Interviewer: The target is the MH1 domain of human SMAD6 (Mothers against decapentaplegic homolog 6): AALEPAGGGRSREARSRLLLLEQELKTVTYSLLKRLKERSLDTLLEAVESRGGVPGGCVLVPRADLRLGGQPAPPQLLLGRLFRWPDLQHAVELKPLCGCHSFAAAADGPTVCCNPYHFSRLCGPESP

The starting nanobody binder, numbered sequentially, is: DVQLVESGGGLVQPGGSLRLSCAASGFTSSITRMGWFRQAPGKEREFIGAIRWSDGSPYYAVSEKGRFTISRDNSKNTLYLQMNSLRPEDTAVYYCAARDLRRDIGRFEFREYWGQGTLVTVSS

In silico complex, binder last:
Amino acid sequence: AALEPAGGGRSREARSRLLLLEQELKTVTYSLLKRLKERSLDTLLEAVESRGGVPGGCVLVPRADLRLGGQPAPPQLLLGRLFRWPDLQHAVELKPLCGCHSFAAAADGPTVCCNPYHFSRLCGPESP
Amino acid sequence: DVQLVESGGGLVQPGGSLRLSCAASGFTSSITRMGWFRQAPGKEREFIGAIRWSDGSPYYAVSEKGRFTISRDNSKNTLYLQMNSLRPEDTAVYYCAARDLRRDIGRFEFREYWGQGTLVTVSS
Repeated sequence: AALEPAGGGRSREARSRLLLLEQELKTVTYSLLKRLKERSLDTLLEAVESRGGVPGGCVLVPRADLRLGGQPAPPQLLLGRLFRWPDLQHAVELKPLCGCHSFAAAADGPTVCCNPYHFSRLCGPESP
Repeated sequence: DVQLVESGGGLVQPGGSLRLSCAASGFTSSITRMGWFRQAPGKEREFIGAIRWSDGSPYYAVSEKGRFTISRDNSKNTLYLQMNSLRPEDTAVYYCAARDLRRDIGRFEFREYWGQGTLVTVSS
């Protein structure tokens, strides 16, 4: 609905801050996506655009020290937040599904799967 | 700008068949995929399947039972959905979608385009 609360300057500032965070999320995530090989990007986008109707295989990326708002934001967090759970804050909320590379991999290994449909969310009490 | 127009919806009896079309205008080389979704009243939009535009290979939701076939006419920039053995639960608005993806040095642009939908009603 197009309801506008009668103006709070704090409301406009909070909205502006959220837009900046959304822009940062897109910028960091798109820098990761643009480096993917064509087949990996297709796998990822098919999963996302089908909303999990075609989950596809793992999309492995190097583990990198990426940041979002000054906080650590590993690849699975970035893709999960951008495409599935806008309120996702920490990678520890995510559990890899048992068929995913990241299920068996060491936590400090060189790669991680970033396909958001290869994870479940531990701290989501109500499912959609 | 890409515009998608679905057609071919209508009333059909259970067990019948229907073919939907999606005509694309403004189609550019950056369009990499076109596909079909549907939305029944009170339900979330559901993916049916799509075609990768580079090679024309179709793919379908894992829940798809093989009653639907997606094809294209590349010369007319038109996507088709052939629906067979229709059931009342197939009643929905059917939407066409296209992916616009540009990735080169210094650029990543990702956008989806949607048609307005065409209603399919399966009822005796």

Designer: All structures and changes in binding here are computed predictions, unconfirmed by measurement.

Interviewer: Take binder substitutions R52H and F108D. Arg52 forms a salt bridge with target Glu46, and Phe108 rests against target Tyr30, Leu33, Lys34 and Leu41. Is this mutant predicted to outperform the starting binder?

Designer: No, it falls far behind, with no reliable binding pose. Putting a charge into that largely nonpolar patch is probably costly, though losing the arginine may contribute.

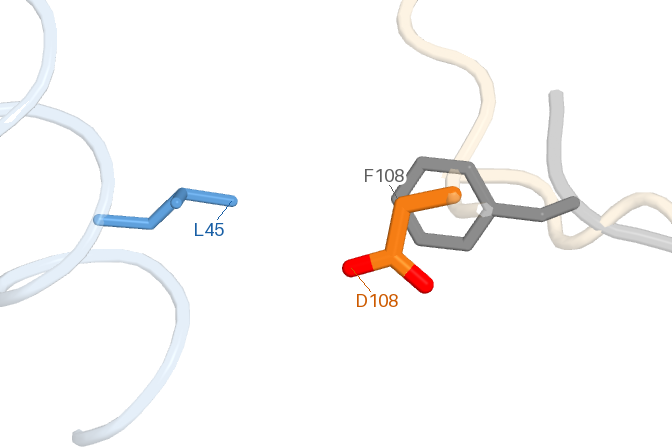
F108D near target Leu45, with the parent overlaid on the new pose (old side chain gray, new orange, target blue). Here and below, any dashes link polar atoms that lie close in one sampled model; only those that persist from model to model count as bonds in the text.

Interviewer: In Y59N with E112I, Tyr59 touches target Glu46 and Val54, while Glu112 sits near target Glu49. Might binding be poorer?

Designer: No, it is predicted to be slightly better, making this the parent sequence. Asn59 keeps only Val54, binder Arg52 loses its bridge, and Ile112 meets Glu49. Relieving repulsion between two glutamates may outweigh the losses.

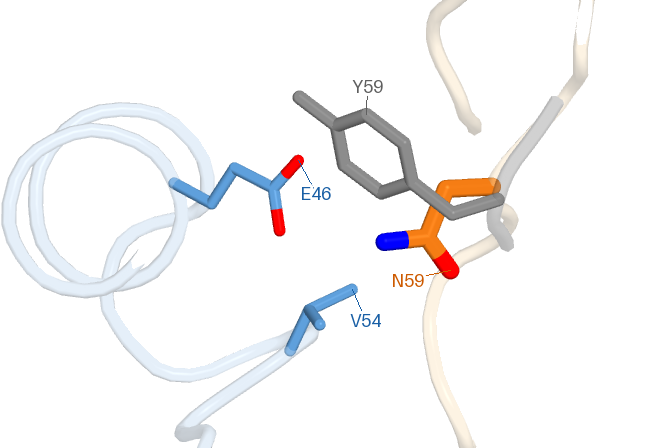
Y59N beside target Glu46 and Val54.

Interviewer: Arg103 hydrogen-bonds to the target backbone at Lys34 and Leu36, Gly106 grazes Lys34, and Phe108 covers its patch. Would R103V, G106L and F108L hurt the grip?

Designer: Yes, predicted binding weakens greatly, and no dependable pose emerges. Valine cannot make those side-chain hydrogen bonds, which is one possible cause.

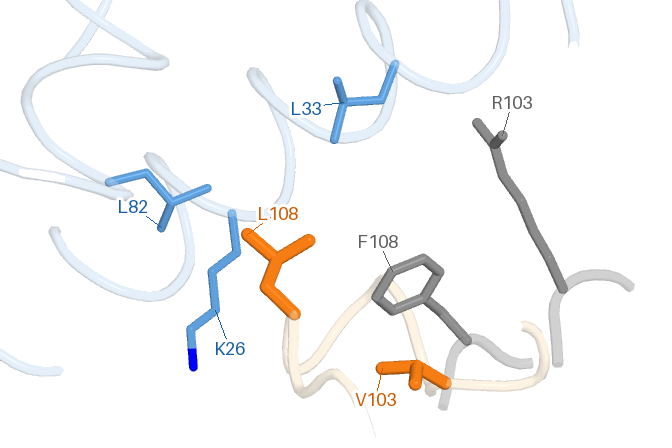
F108L and R103V, parent overlaid, with target Lys26, Leu33 and Leu82.

Interviewer: Leu101 lies against target Leu41 and Leu45, while Ile105 has no lasting contact. Do L101P and I105Y make the binder less sticky?

Designer: Far less, in the prediction, with no convincing pose. Proline might distort CDR3, the main binding loop, but the tyrosine could also matter.

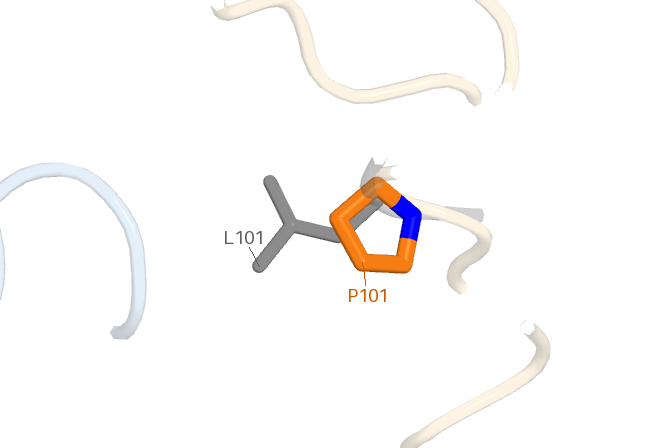
L101P, parent overlaid.

Interviewer: What are S54E, N59Y and D100M likely to do? Of the old residues, only Asn59 steadily touches the target, at Val54.

Designer: They slightly enhance predicted binding, and this becomes the parent sequence. Binder Tyr59 and Arg52 regain target Glu46, and binder Arg103 bonds to target Leu33's backbone, while binder Arg99 loses its bridge to target Asp42. Glu54 and Met100 make no stable contact, but the credit cannot be divided.

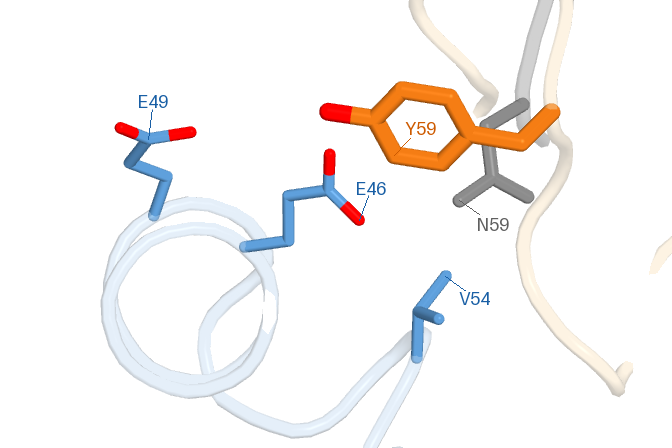
N59Y with target Glu46, Glu49 and Val54.

Interviewer: Y59R, F108I and F110I remove three contacting rings, including Phe110 on target Leu45, Glu49 and Phe83. Does this mutant outperform the parent sequence?

Designer: No, it is predicted to underperform. Arg59 and Ile108 keep their predecessors' partners, but Ile110 reaches only Leu45, and binder Arg52 loses its bridge. Isoleucine may be too small at 110.

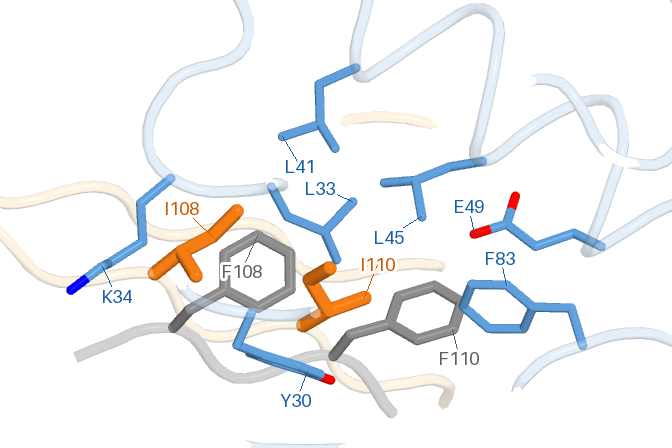
F108I and F110I with target Tyr30, Leu41, Leu45 and Phe83.

Interviewer: Arg33, in CDR1, bridges target Asp42 and Glu46, Phe110 covers target Leu45, and Arg111 has no regular partner. Might R33Y, F110R and R111Y bind more poorly?

Designer: Yes, far poorer binding is expected, without a trustworthy pose. Removing salt bridges while putting charge on nonpolar surface plausibly explains it.

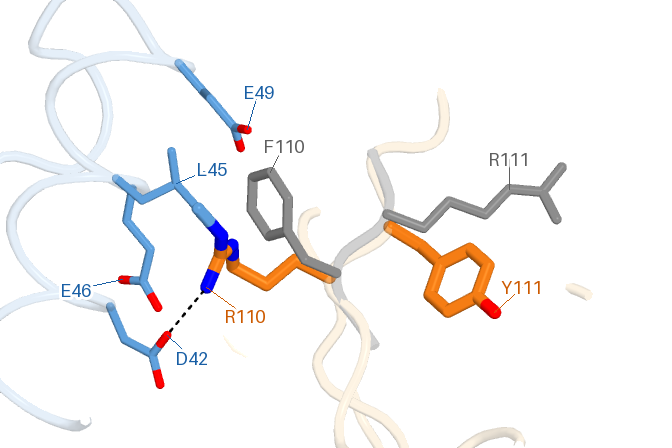
F110R and R111Y, parent overlaid, with target Asp42, Leu45, Glu46 and Glu49.

Interviewer: Would R102V and I105Y hurt the grip? Neither old CDR3 residue consistently touches the target.

Designer: Yes, modelled binding drops sharply and the pose is uncertain. Direct contacts don't explain this.

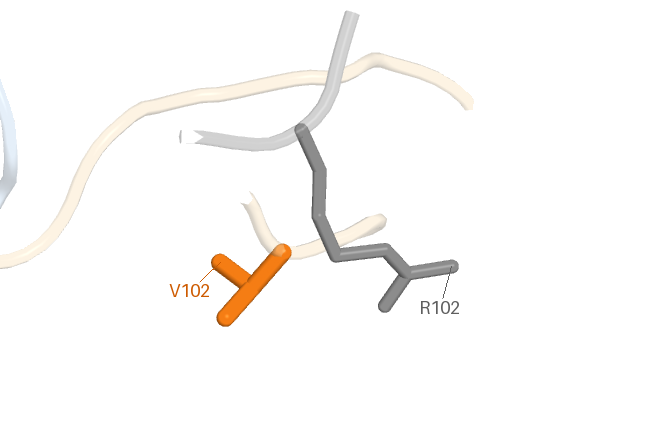
R102V, parent overlaid.

Interviewer: Now I105Y comes with I112Y, where Ile112 just brushes target Glu49. Is the binder less sticky?

Designer: Yes, it is predicted to be. Tyr105 finds no steady partner. Tyr112 hydrogen-bonds to Glu49, but the pose shifts and binder Arg33 loses both bridges, probably a poor exchange.

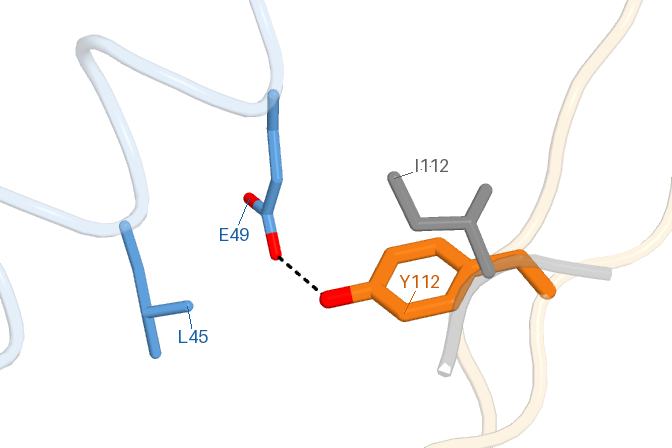
I112Y beside target Leu45 and Glu49.

Interviewer: What should Y59H, R103F and F110Y do? The old residues engage target Glu46, the backbone of target Leu33 and Leu36, and the Leu45 patch, respectively.

Designer: They diminish predicted binding. His59 and Tyr110 hydrogen-bond to target Glu46 and Glu49, but Tyr110 leaves target Phe83, and Phe103 keeps only target Leu41. The lost backbone bonds may outweigh the gains.

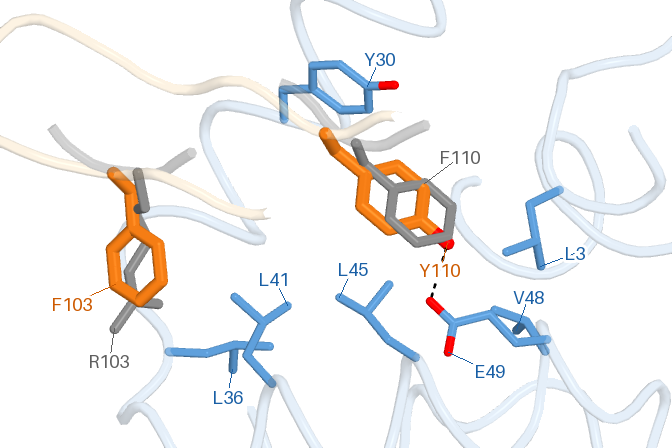
R103F and F110Y with target Leu36, Leu41, Leu45 and Glu49.

Interviewer: Leu101 touches target Leu45, and Ile112 skims target Glu49. Does L101I with I112R outperform the parent sequence?

Designer: No, computed binding is worse. Both replacements keep those partners, but binder Arg103 loses its bond to target Leu33 and its contact with target Lys34. Isoleucine's branching near the backbone might disturb the loop.

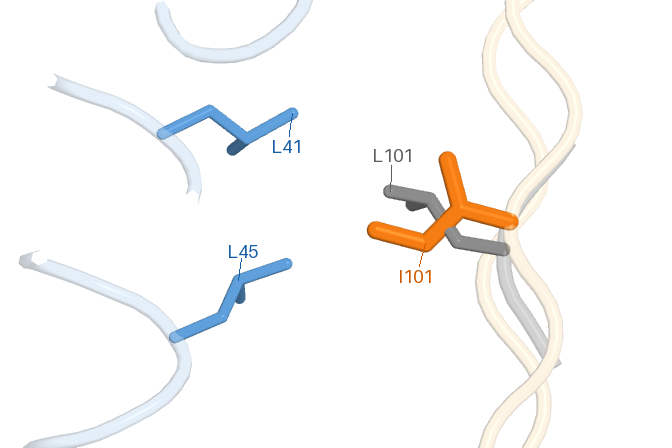
L101I with target Leu41 and Leu45.

Interviewer: R33Y, E54S and I112G replace the bridging arginine, a glutamate without steady contacts, and the isoleucine by target Glu49. Might binding be poorer?

Designer: Yes, it is expected to be far poorer, with no settled pose. Both R33Y mutants fare badly, suggesting the bridges matter, though neither isolates that substitution.

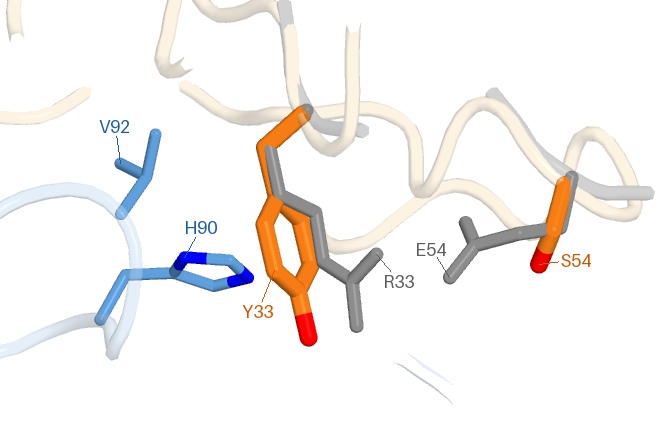
R33Y and E54S, parent overlaid, with target His90 and Val92.

Interviewer: Would R102G, E109G and F110R hurt the grip? Only Phe110 has steady target partners: Leu45, Glu49 and Phe83.

Designer: Yes, severely in the prediction, leaving no credible pose. The ring is gone, and two glycines may make CDR3 too flexible.

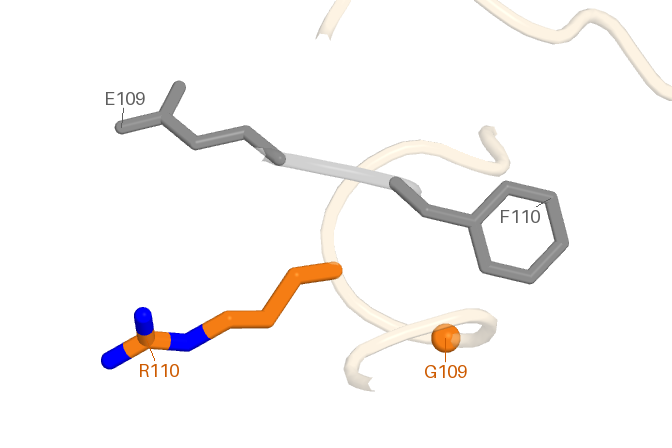
F110R and E109G, parent overlaid.

Interviewer: E54S, R102S and E109G all replace residues without lasting target contacts. Does the binder become less sticky?

Designer: Predicted binding is far weaker, and placement is unreliable. The contacts offer no explanation, though these charged residues might support loop shape.

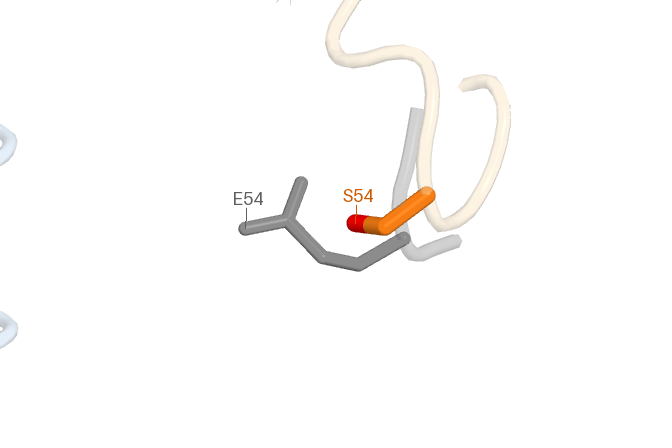
E54S in close-up.

Interviewer: What is S29D with E54S likely to do? Ser29, in CDR1, also lacks a steady partner.

Designer: It greatly diminishes predicted binding, with no clear pose. Contacts again don't explain it. Every E54S mutant does badly, yet earlier parent sequences dock with Ser54, so context probably matters.

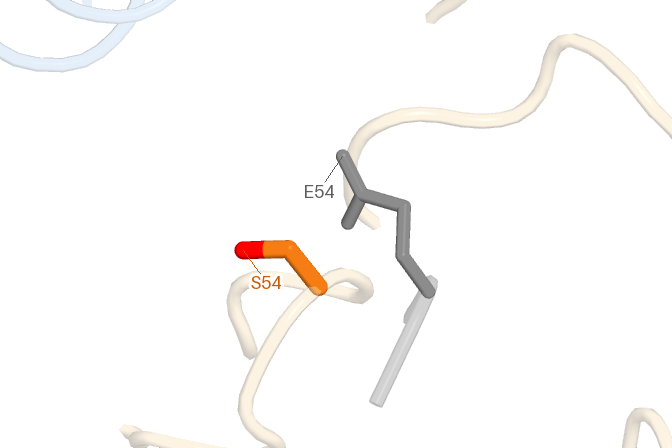
The binder's E54S substitution.

Interviewer: Consider Y59N, I105K and F110W. Tyr59 touches target Glu46 and Val54, Ile105 nothing consistently, and Phe110 target Leu45, Glu49 and Phe83. Does this outperform the parent sequence?

Designer: Yes, it is predicted to, and becomes the parent sequence. Trp110 keeps those partners, adds target Val48 and hydrogen-bonds to Glu49. Asn59 bonds to Glu46, while Lys105 has no steady contact. Binder Arg99 regains target Asp42 as binder Arg52 loses its bridge. Tryptophan's broad ring and NH seem suited to a nonpolar patch edged by an acid, though the other substitutions may share the credit.

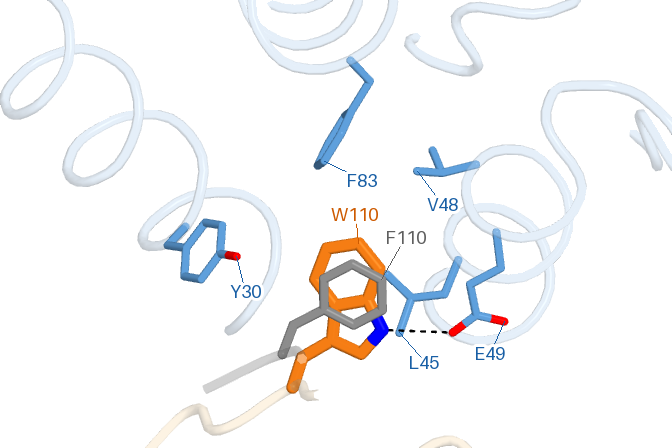
F110W with target Tyr30, Leu45, Val48, Glu49 and Phe83.

Interviewer: In CDR2, Arg52 now sits near the like-charged target Arg39, and Glu54 has no regular partner. Might R52Q with E54D bind more poorly?

Designer: Yes, far poorer binding is expected, with no reliable pose. Removing repulsion ought to help, so the contacts don't account for this.

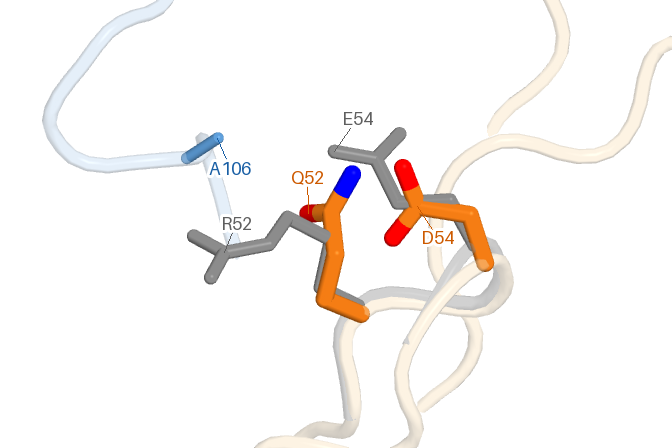
R52Q and E54D, parent overlaid, near target Ala106.

Interviewer: Would N59Y, L101P and W110F hurt the grip? Asn59 and Trp110 bond to target Glu46 and Glu49, and Leu101 touches target Leu41 and Leu45.

Designer: Yes, predicted binding weakens greatly and the pose shifts. Tyr59 bonds to Glu49, Pro101 and Phe110 move to target Glu38, and binder Val62 loses its backbone bond to target Gly53. Tyr59 and Phe110 both occur in earlier parent sequences, so proline is the likeliest cause.

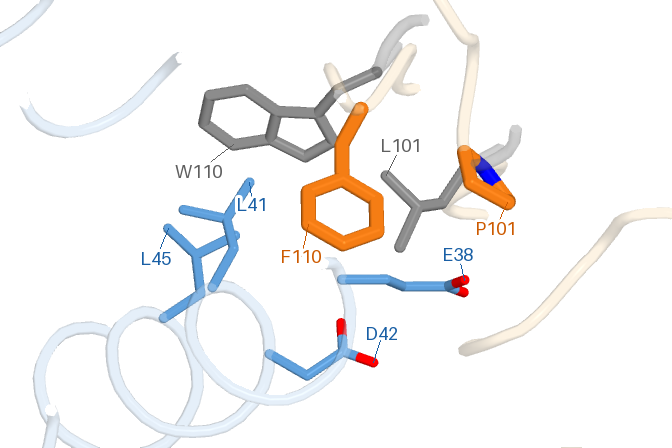
W110F and L101P, parent overlaid, with target Glu38, Leu41, Asp42 and Leu45.

Interviewer: Which design comes out best?

Designer: The one carrying S54E, Y59N, D100M, I105K, F110W and E112I. It has a confidently modelled interface and is predicted to bind far better than the start: DVQLVESGGGLVQPGGSLRLSCAASGFTSSITRMGWFRQAPGKEREFIGAIRWEDGSPNYAVSEKGRFTISRDNSKNTLYLQMNSLRPEDTAVYYCAARMLRRDKGRFEWRIYWGQGTLVTVSS

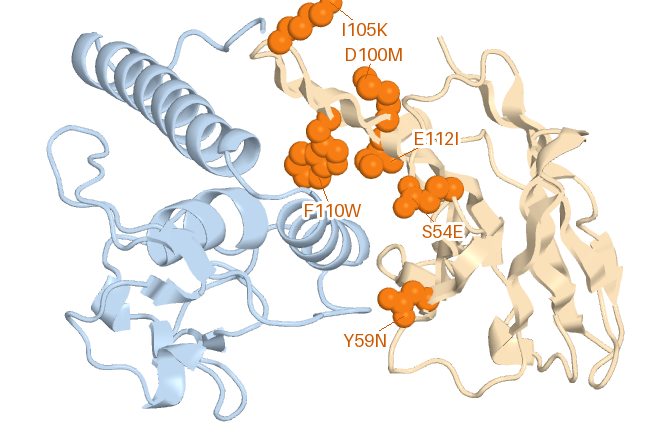
The final complex, with the target pale blue, the binder pale orange and changed side chains as orange spheres.

Interviewer: What does this target want from a binder?

Designer: The predictions favor binder arginines at 33 and 99, facing the acidic Asp42, Glu46 and Glu49 on the target's helix, and at 103, bonding to the target backbone. They favor binder Leu101, Phe108 and Trp110 over the adjoining nonpolar surface, with uncharged Ile112 beside target Glu49. Position 59 accepts asparagine or tyrosine, while framework Phe47 and Val62 hold the target loop around Gly53 and Val54.

They disfavor mutants with proline at 101, or charged or smaller side chains at 108 and 110. They also favor keeping binder Arg52, Glu54, Arg102 and Glu109 and avoiding tyrosine at 105, for reasons the contacts leave unclear. Because every mutant combines substitutions, each preference remains an inference.